Reshaping a nanobody against Flavobacterium TonB

The starting design is a 117-residue nanobody modelled against the energy transducer TonB from Flavobacterium, and it sits across the target's strands using both its framework and its CDR loops. Every structure and outcome here comes from computational prediction, with no assay behind it.

Target sequence: MALQGNIAGDPKGNTNESTPSFISAIPPIPETPLTPGILEKSPEFPGGINAFIKIVSSRFQTPEIEESNTIKILVYFVVEPDGSITNISVPRSPGFDLDKEAIRVLKSIKTKWELGIYQGQAVRTQYSLPITIQIN

Starting nanobody: EVQLVESGGGLVQTGGSLRLSCTASGSISSVYYEGWYRQVPGTQYELVAGIFDEDDTFYEDSVKGRFTISRDNAKNTLYLQMNSLKPEDTGMYYCAGYWAGGSGMSWGQGTQVTVSS

Structure prediction before any mutation:
Amino acid sequence: MALQGNIAGDPKGNTNESTPSFISAIPPIPETPLTPGILEKSPEFPGGINAFIKIVSSRFQTPEIEESNTIKILVYFVVEPDGSITNISVPRSPGFDLDKEAIRVLKSIKTKWELGIYQGQAVRTQYSLPITIQIN
Amino acid sequence: EVQLVESGGGLVQTGGSLRLSCTASGSISSVYYEGWYRQVPGTQYELVAGIFDEDDTFYEDSVKGRFTISRDNAKNTLYLQMNSLKPEDTGMYYCAGYWAGGSGMSWGQGTQVTVSS
Repeated sequence: MALQGNIAGDPKGNTNESTPSFISAIPPIPETPLTPGILEKSPEFPGGINAFIKIVSSRFQTPEIEESNTIKILVYFVVEPDGSITNISVPRSPGFDLDKEAIRVLKSIKTKWELGIYQGQAVRTQYSLPITIQIN
Repeated sequence: EVQLVESGGGLVQTGGSLRLSCTASGSISSVYYEGWYRQVPGTQYELVAGIFDEDDTFYEDSVKGRFTISRDNAKNTLYLQMNSLKPEDTGMYYCAGYWAGGSGMSWGQGTQVTVSS
């Protein structure tokens, strides 16, 4: 593997990695988000899902609608290994641009999630969350 | 905590029908949402059908008109009637739901549906 010299310029700080053939044993992070049923630990928002919902509710802007109503939205997203959420979507729009508002609010939350764990590694995890919006 | 158990999966020919059941037990409270999801191994799961109440159901486009989600509250059981099955409907089917006071979605362990040509 290593030509002459290498690299080797840097044997300092850490002494560990002299043996090349085993370094590749670190399994890659799966590209496809994993399902909840196989995780050793599900992703978790700091303070729990109720803390997340509280933030969503506090930031959610609802339109004035002549009739008061309860609107229920299911959102999808992926919890990434860096704790961020991505791929936010709403499978069925409830109308009144509430799907866009849900996406806006979720994107605004910068708090990092605690990660899903599979085989000892942080993995991408698909998450589904129902949200209930009260419109008066 | 709510435990979910799916049943009703199996092998069926194209054009056939199956009815999946998902029975909830444990610390059951008011249900906010229940849904059916499916997954082909190596892919992410996708929503098949969801229900907030009897008049608020929704479906993935590829199953509209063929699948019907329903709930029997007296039995704490969620159903998925699957008609006109296609090979593309093959996968592991999971039920999931969100109950009042829960810490998140509860998931079942899945039931296999295999649709042969």

Residues are numbered sequentially along each chain, not by an antibody scheme. The framework's Tyr37, Tyr45 and Leu47 lie against target strand residues including Leu74, Tyr76, Gln126 and Ser128. Tyr33 in CDR1 and Tyr98 and Met105 in CDR3 gather around the target's Pro130, while CDR2 reaches its Lys72 and Arg92. Each variant is built on the best design so far, called the working design.

Variant 1. Two CDR2 residues change, Phe52 to Trp and Phe58 to Asp. Phe52 rests on the target's Lys72 and Ile73, and Phe58 on its Leu74 and Arg92. Together the replacements yield a predicted tighter binder, which becomes the working design. The larger Trp52 ring also reaches the target's Pro130, and Asp58 takes over a salt bridge to Arg92 from the binder's Asp56. Wider packing and charge pairing may both help, but this variant cannot separate them.

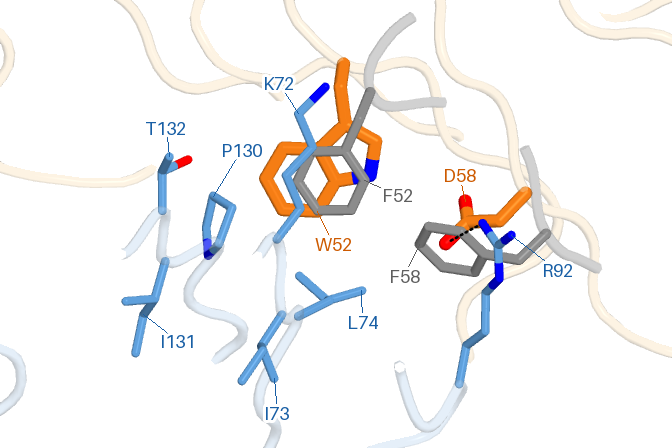
Phe52 to Trp and Phe58 to Asp near the target's Lys72, Ile73, Arg92 and Pro130, with old side chains gray, new ones orange and target residues blue. In every panel, a dashed line is a polar contact in that particular model; the discussion ignores those that don't recur across predictions.

Variant 2. In CDR1, Tyr33 to Gly removes a ring that lies against the target's Leu74 and Pro130. The resulting binder is predicted to underperform the working design by a wide margin. No reliable bound arrangement emerges. Glycine probably leaves this nonpolar patch uncovered, and may also loosen the loop.

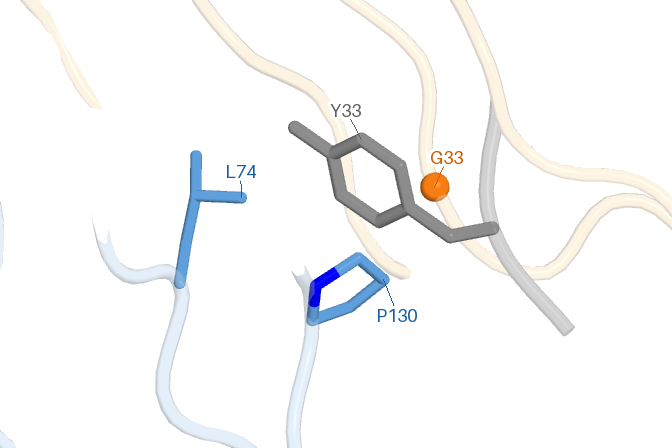
Tyr33 to Gly beside the target's Leu74 and Pro130.

Variant 3. Trp52 to Asn alters the CDR2 residue spanning the target's Lys72, Ile73 and Pro130. With this in place, the binder is expected to bind far worse. Its placement on TonB becomes uncertain, presumably because a small polar amide cannot replace a broad ring against these largely nonpolar surfaces.

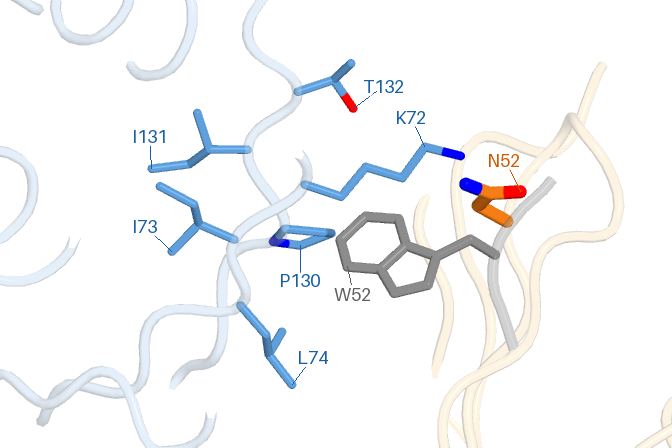
Trp52 to Asn, with the target's Lys72, Ile73, Leu74 and Pro130.

Variant 4. Ser103 to Asn changes a CDR3 residue that only grazes the target's Ile49 and Tyr127. Carrying it, the binder is predicted to bind better, and this becomes the working design. Asn103 hydrogen-bonds to the backbone of Ile49, in a target helix. The longer side chain seems to reach a partner that serine could not.

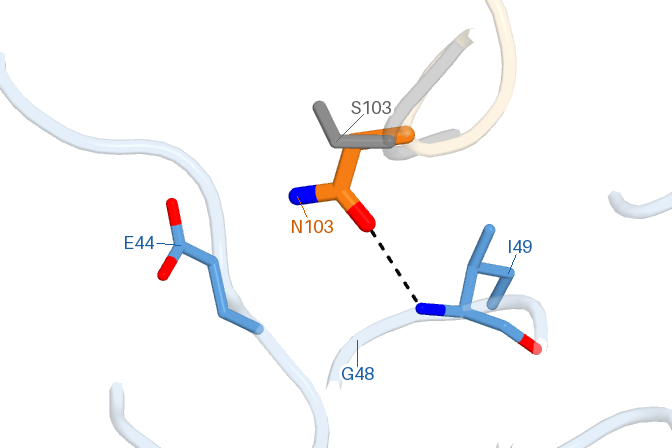
Ser103 to Asn near the target's Glu44, Gly48 and Ile49.

Variant 5. Trp52 to Phe comes with Tyr98 to Leu. Trp52 covers the target's Lys72, Ile73 and Pro130, while Tyr98, in CDR3, contacts Ile49, Ile53 and Pro130 and hydrogen-bonds to Asn50. The pair yields a much looser binder in the prediction. Phe52 trades Ile73 for Leu74, Leu98 keeps only Pro130, and the binder's Asn103 loses its hydrogen bond. Shrinking both side chains likely thins the interface, though the share of each is unclear.

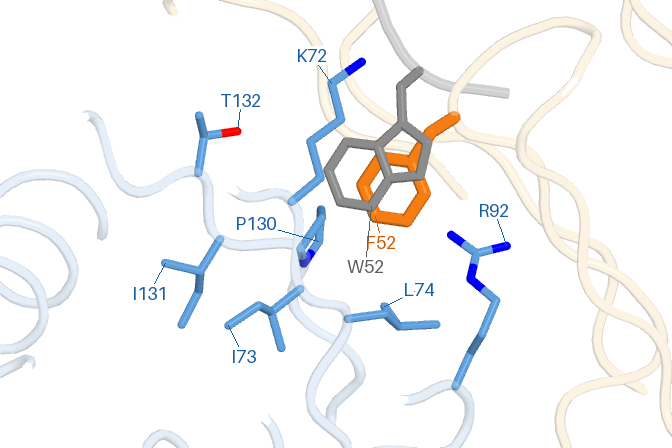
Trp52 to Phe, with the target's Lys72, Ile73, Leu74 and Pro130.

Variant 6. Tyr33 to Phe takes the hydroxyl off the CDR1 ring next to the target's Leu74 and Pro130. This binder is predicted to outbind the working design and takes its place. Phe33 keeps Pro130 but leaves Leu74, and the framework's Gln39 now touches the target's Thr35. The contacts do not clearly explain the gain, though a purely nonpolar ring may suit the proline better.

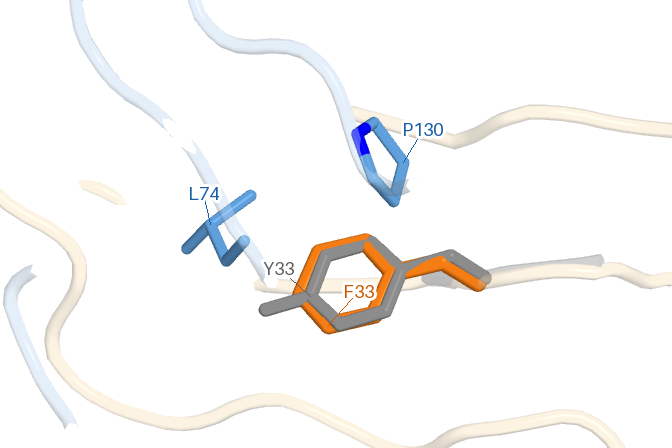
Tyr33 to Phe next to the target's Leu74 and Pro130.

Variant 7. Trp52 to Phe is now made alone, at a point where the tryptophan touches the target's Lys72, Ile73, Leu74 and Pro130. With it in place, the modelled binder binds worse. Phe52 holds Lys72 and Pro130 but loses the two residues with branched side chains. This suggests that the size of tryptophan matters as well as its aromatic character.

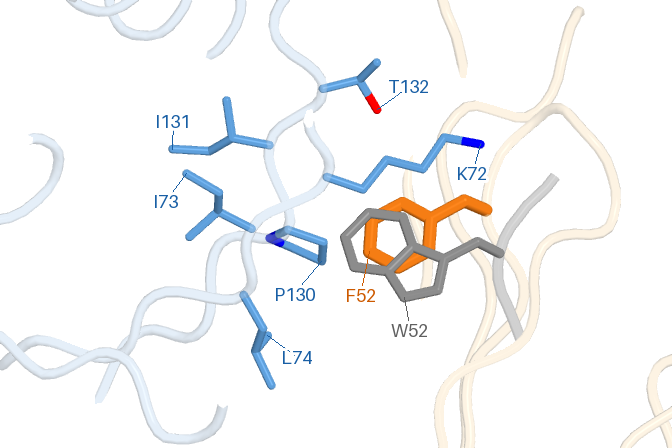
Trp52 to Phe among the target's Lys72, Ile73, Leu74 and Pro130.

Variant 8. Trp52 to Gln is paired with Met105 to Tyr. Trp52 spans the target's Lys72 to Leu74, and both it and CDR3's Met105 lean on Pro130. Carrying the pair, the binder is predicted to bind far worse than the working design. It finds no convincing position on the target. Losing the ring at 52 could be enough, so little can be concluded about Tyr105.

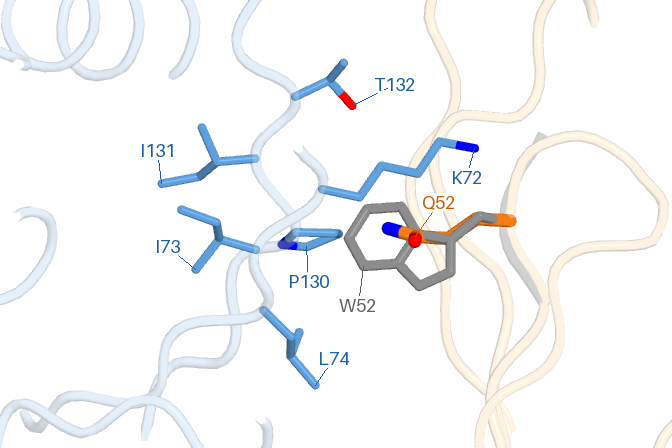
Trp52 to Gln, laid onto the earlier design's pose, with the target's Lys72, Ile73, Leu74 and Pro130.

Variant 9. Trp52 to Asp and Tyr98 to Trp change the residue covering the target's Lys72 to Leu74 and Pro130, and the one touching its Ile53 and Pro130. They yield a far looser predicted binder, with no trustworthy complex to inspect. Aspartate might seem a partner for Lys72, but it probably serves the surrounding nonpolar surface poorly. The effect of Trp98 cannot be separated out.

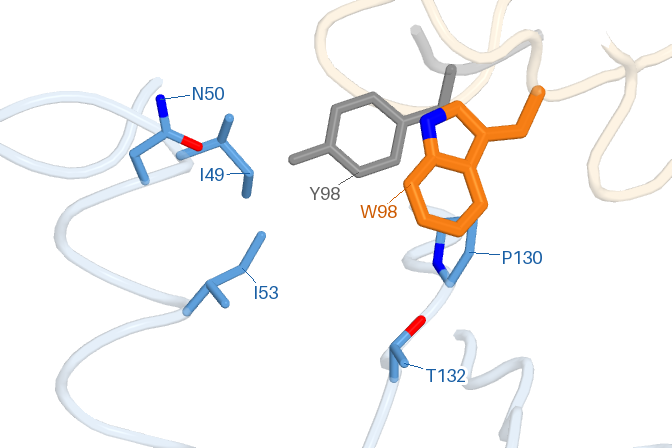
Tyr98 to Trp near the target's Ile49, Asn50, Ile53 and Pro130.

Variant 10. Trp52 to Ile accompanies Glu54 to Gln in CDR2. Trp52 lies across the target's Lys72 to Leu74 and Pro130, whereas Glu54 only brushes Lys72. This binder is computed to fall far short of the working design, and its docking is uncertain. Being hydrophobic may not suffice at 52, since isoleucine lacks a broad flat face, although the lost charge at 54 could contribute.

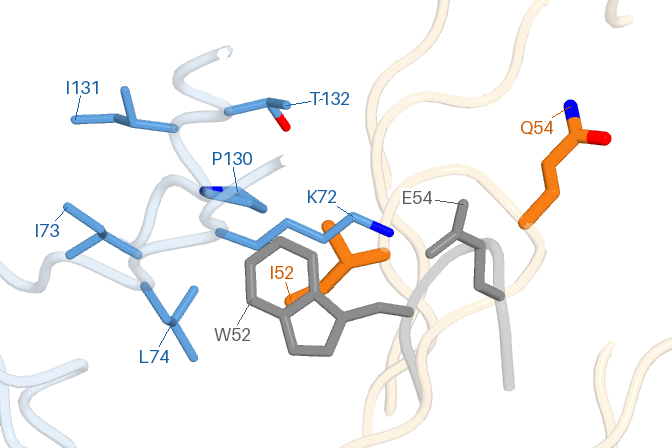
Trp52 to Ile and Glu54 to Gln, with the target's Lys72, Ile73, Leu74 and Pro130.

Variant 11. Glu54 to Asp and Gly104 to His alter two marginal contacts, the first with the target's Lys72 and the second, in CDR3, with its Ile49 and Tyr127. With both in place, the binder is expected to bind about the same, so neither is kept. Asp54 gains a salt bridge to Lys72 as the binder's Asp53 loses one, and His104 stays peripheral. One charge pair apparently just substitutes for another.

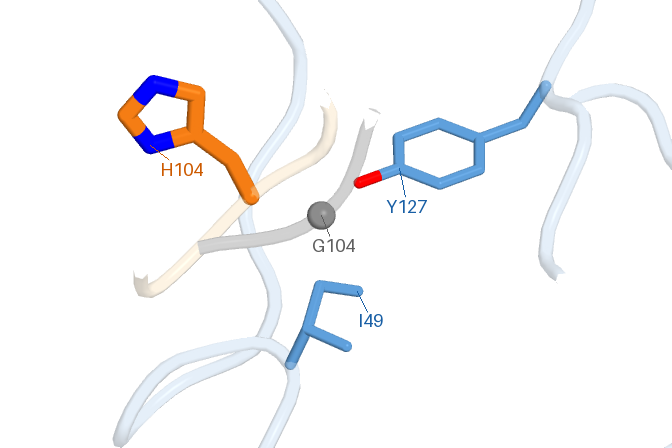
Gly104 to His near the target's Ile49 and Tyr127.

Variant 12. Asp58 to Phe restores the starting residue at a CDR2 position that now makes only faint contact with the target's Arg92. Carrying it, the binder is predicted to bind far worse. Phe58 and Trp52 both settle against Arg92, and the binder's Asp56 regains its salt bridge there, but Trp52 leaves Ile73 and Asn103 loses its hydrogen bond. The ring may shift the whole fit, so Asp58 seems to matter more than its direct contact suggests.

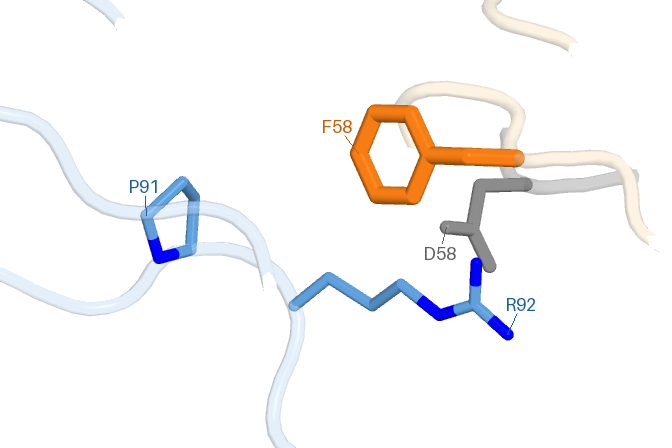
Asp58 to Phe beside the target's Pro91 and Arg92.

Variant 13. Phe33 to Tyr and Met105 to Leu change two residues resting on the target's Pro130. The combination yields a much looser binder in the model. Tyr33 stays on Pro130, but Leu105 moves to Tyr127. The binder's Tyr98 swaps the target's Ile53 for Ser128, and Asn103 loses its hydrogen bond. Undoing variant 6 probably costs something, and branched leucine may also unsettle CDR3.

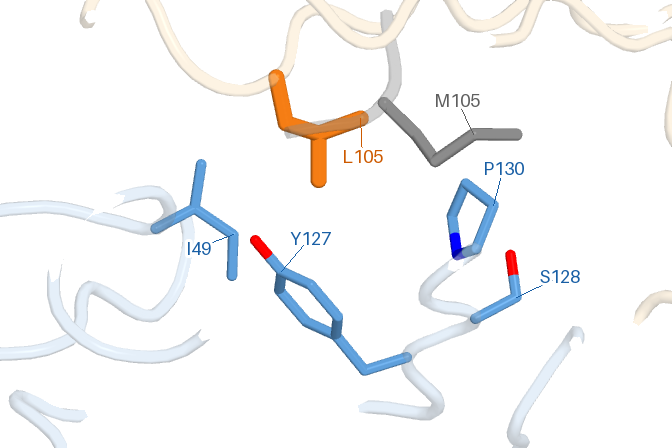
Met105 to Leu, with the target's Tyr127, Ser128 and Pro130.

Variant 14. Phe33 to Asp is combined with Asp56 to Thr. Phe33 sits on the target's Pro130, while Asp56, in CDR2, scarcely meets Lys72. This binder is predicted to underperform the working design badly, and no dependable bound structure results. A charge in place of the ring at 33 is the likelier cause, consistent with variant 2, but Thr56 is not tested alone.

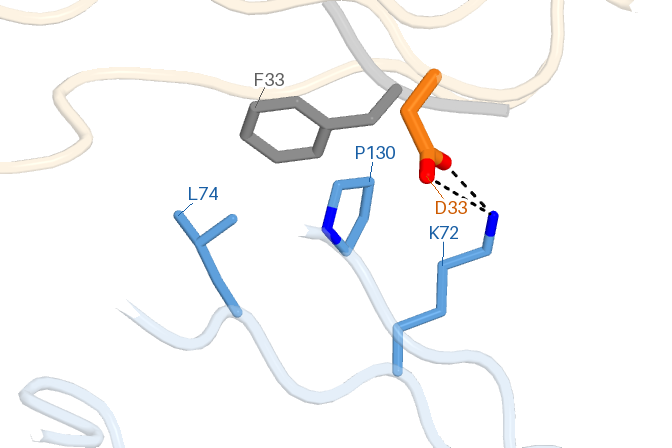
Phe33 to Asp near the target's Lys72, Leu74 and Pro130.

Variant 15. Tyr98 to Leu, on its own, replaces the CDR3 ring touching the target's Ile53 and Pro130. With it in place, predicted binding is about the same, and the working design stands. Leu98 keeps Pro130, although the Ile53 contact and the binder's Asn103 hydrogen bond disappear. Nonpolar contact with the proline may be enough here. That points toward Phe52, or the combination, in variant 5, though the background there differed.

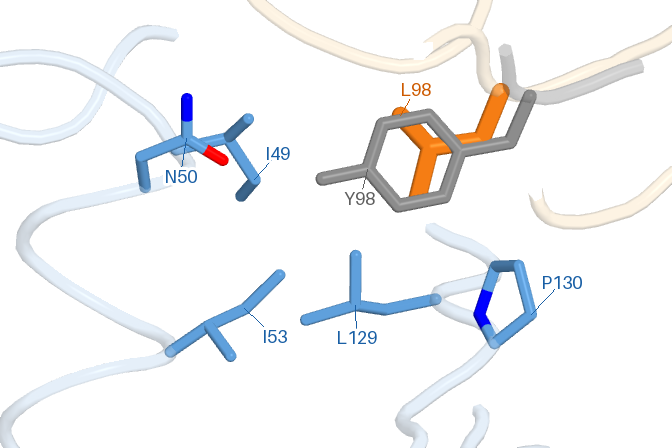
Tyr98 to Leu, with the target's Ile49, Ile53 and Pro130.

The best design overall is variant 6, which carries Tyr33 to Phe, Phe52 to Trp, Phe58 to Asp and Ser103 to Asn. It is predicted to bind far better than the start, with moderate confidence in the modelled interface.

Final nanobody: EVQLVESGGGLVQTGGSLRLSCTASGSISSVYFEGWYRQVPGTQYELVAGIWDEDDTDYEDSVKGRFTISRDNAKNTLYLQMNSLKPEDTGMYYCAGYWAGGNGMSWGQGTQVTVSS

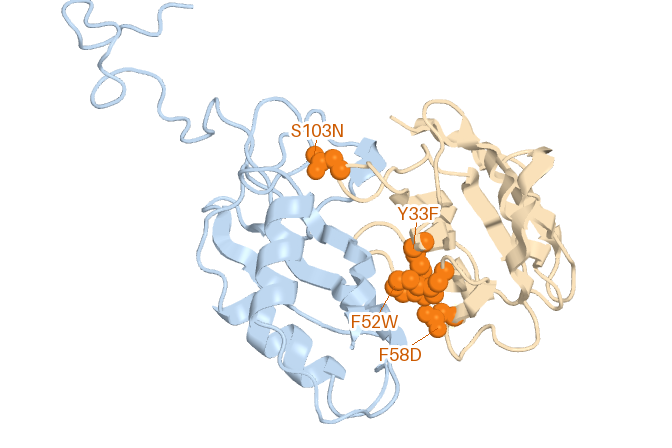
The final complex, with the target pale blue, the binder pale orange and side chains that differ from the start as orange spheres.

For this target, the predictions favor broad nonpolar cover over Pro130 and the strand from Lys72 to Leu74. On the binder, that means tryptophan at 52 and an aromatic ring at 33, preferably phenylalanine. Position 98 accepts tyrosine or leucine. Methionine is the cautious choice at 105, where alternatives were tried only alongside other replacements. The framework contacts from Tyr37, Tyr45 and Leu47 remain in the final design but were never varied.

Around that core, the predictions favor aspartate at 58, near the target's Arg92, and asparagine at 103, within reach of its Ile49 backbone, although that hydrogen bond is not always needed. An acidic CDR2 partner for the target's Lys72 can apparently sit at 53 or 54. The things to avoid are a smaller side chain at 52, the loss of the ring at 33, and phenylalanine at 58.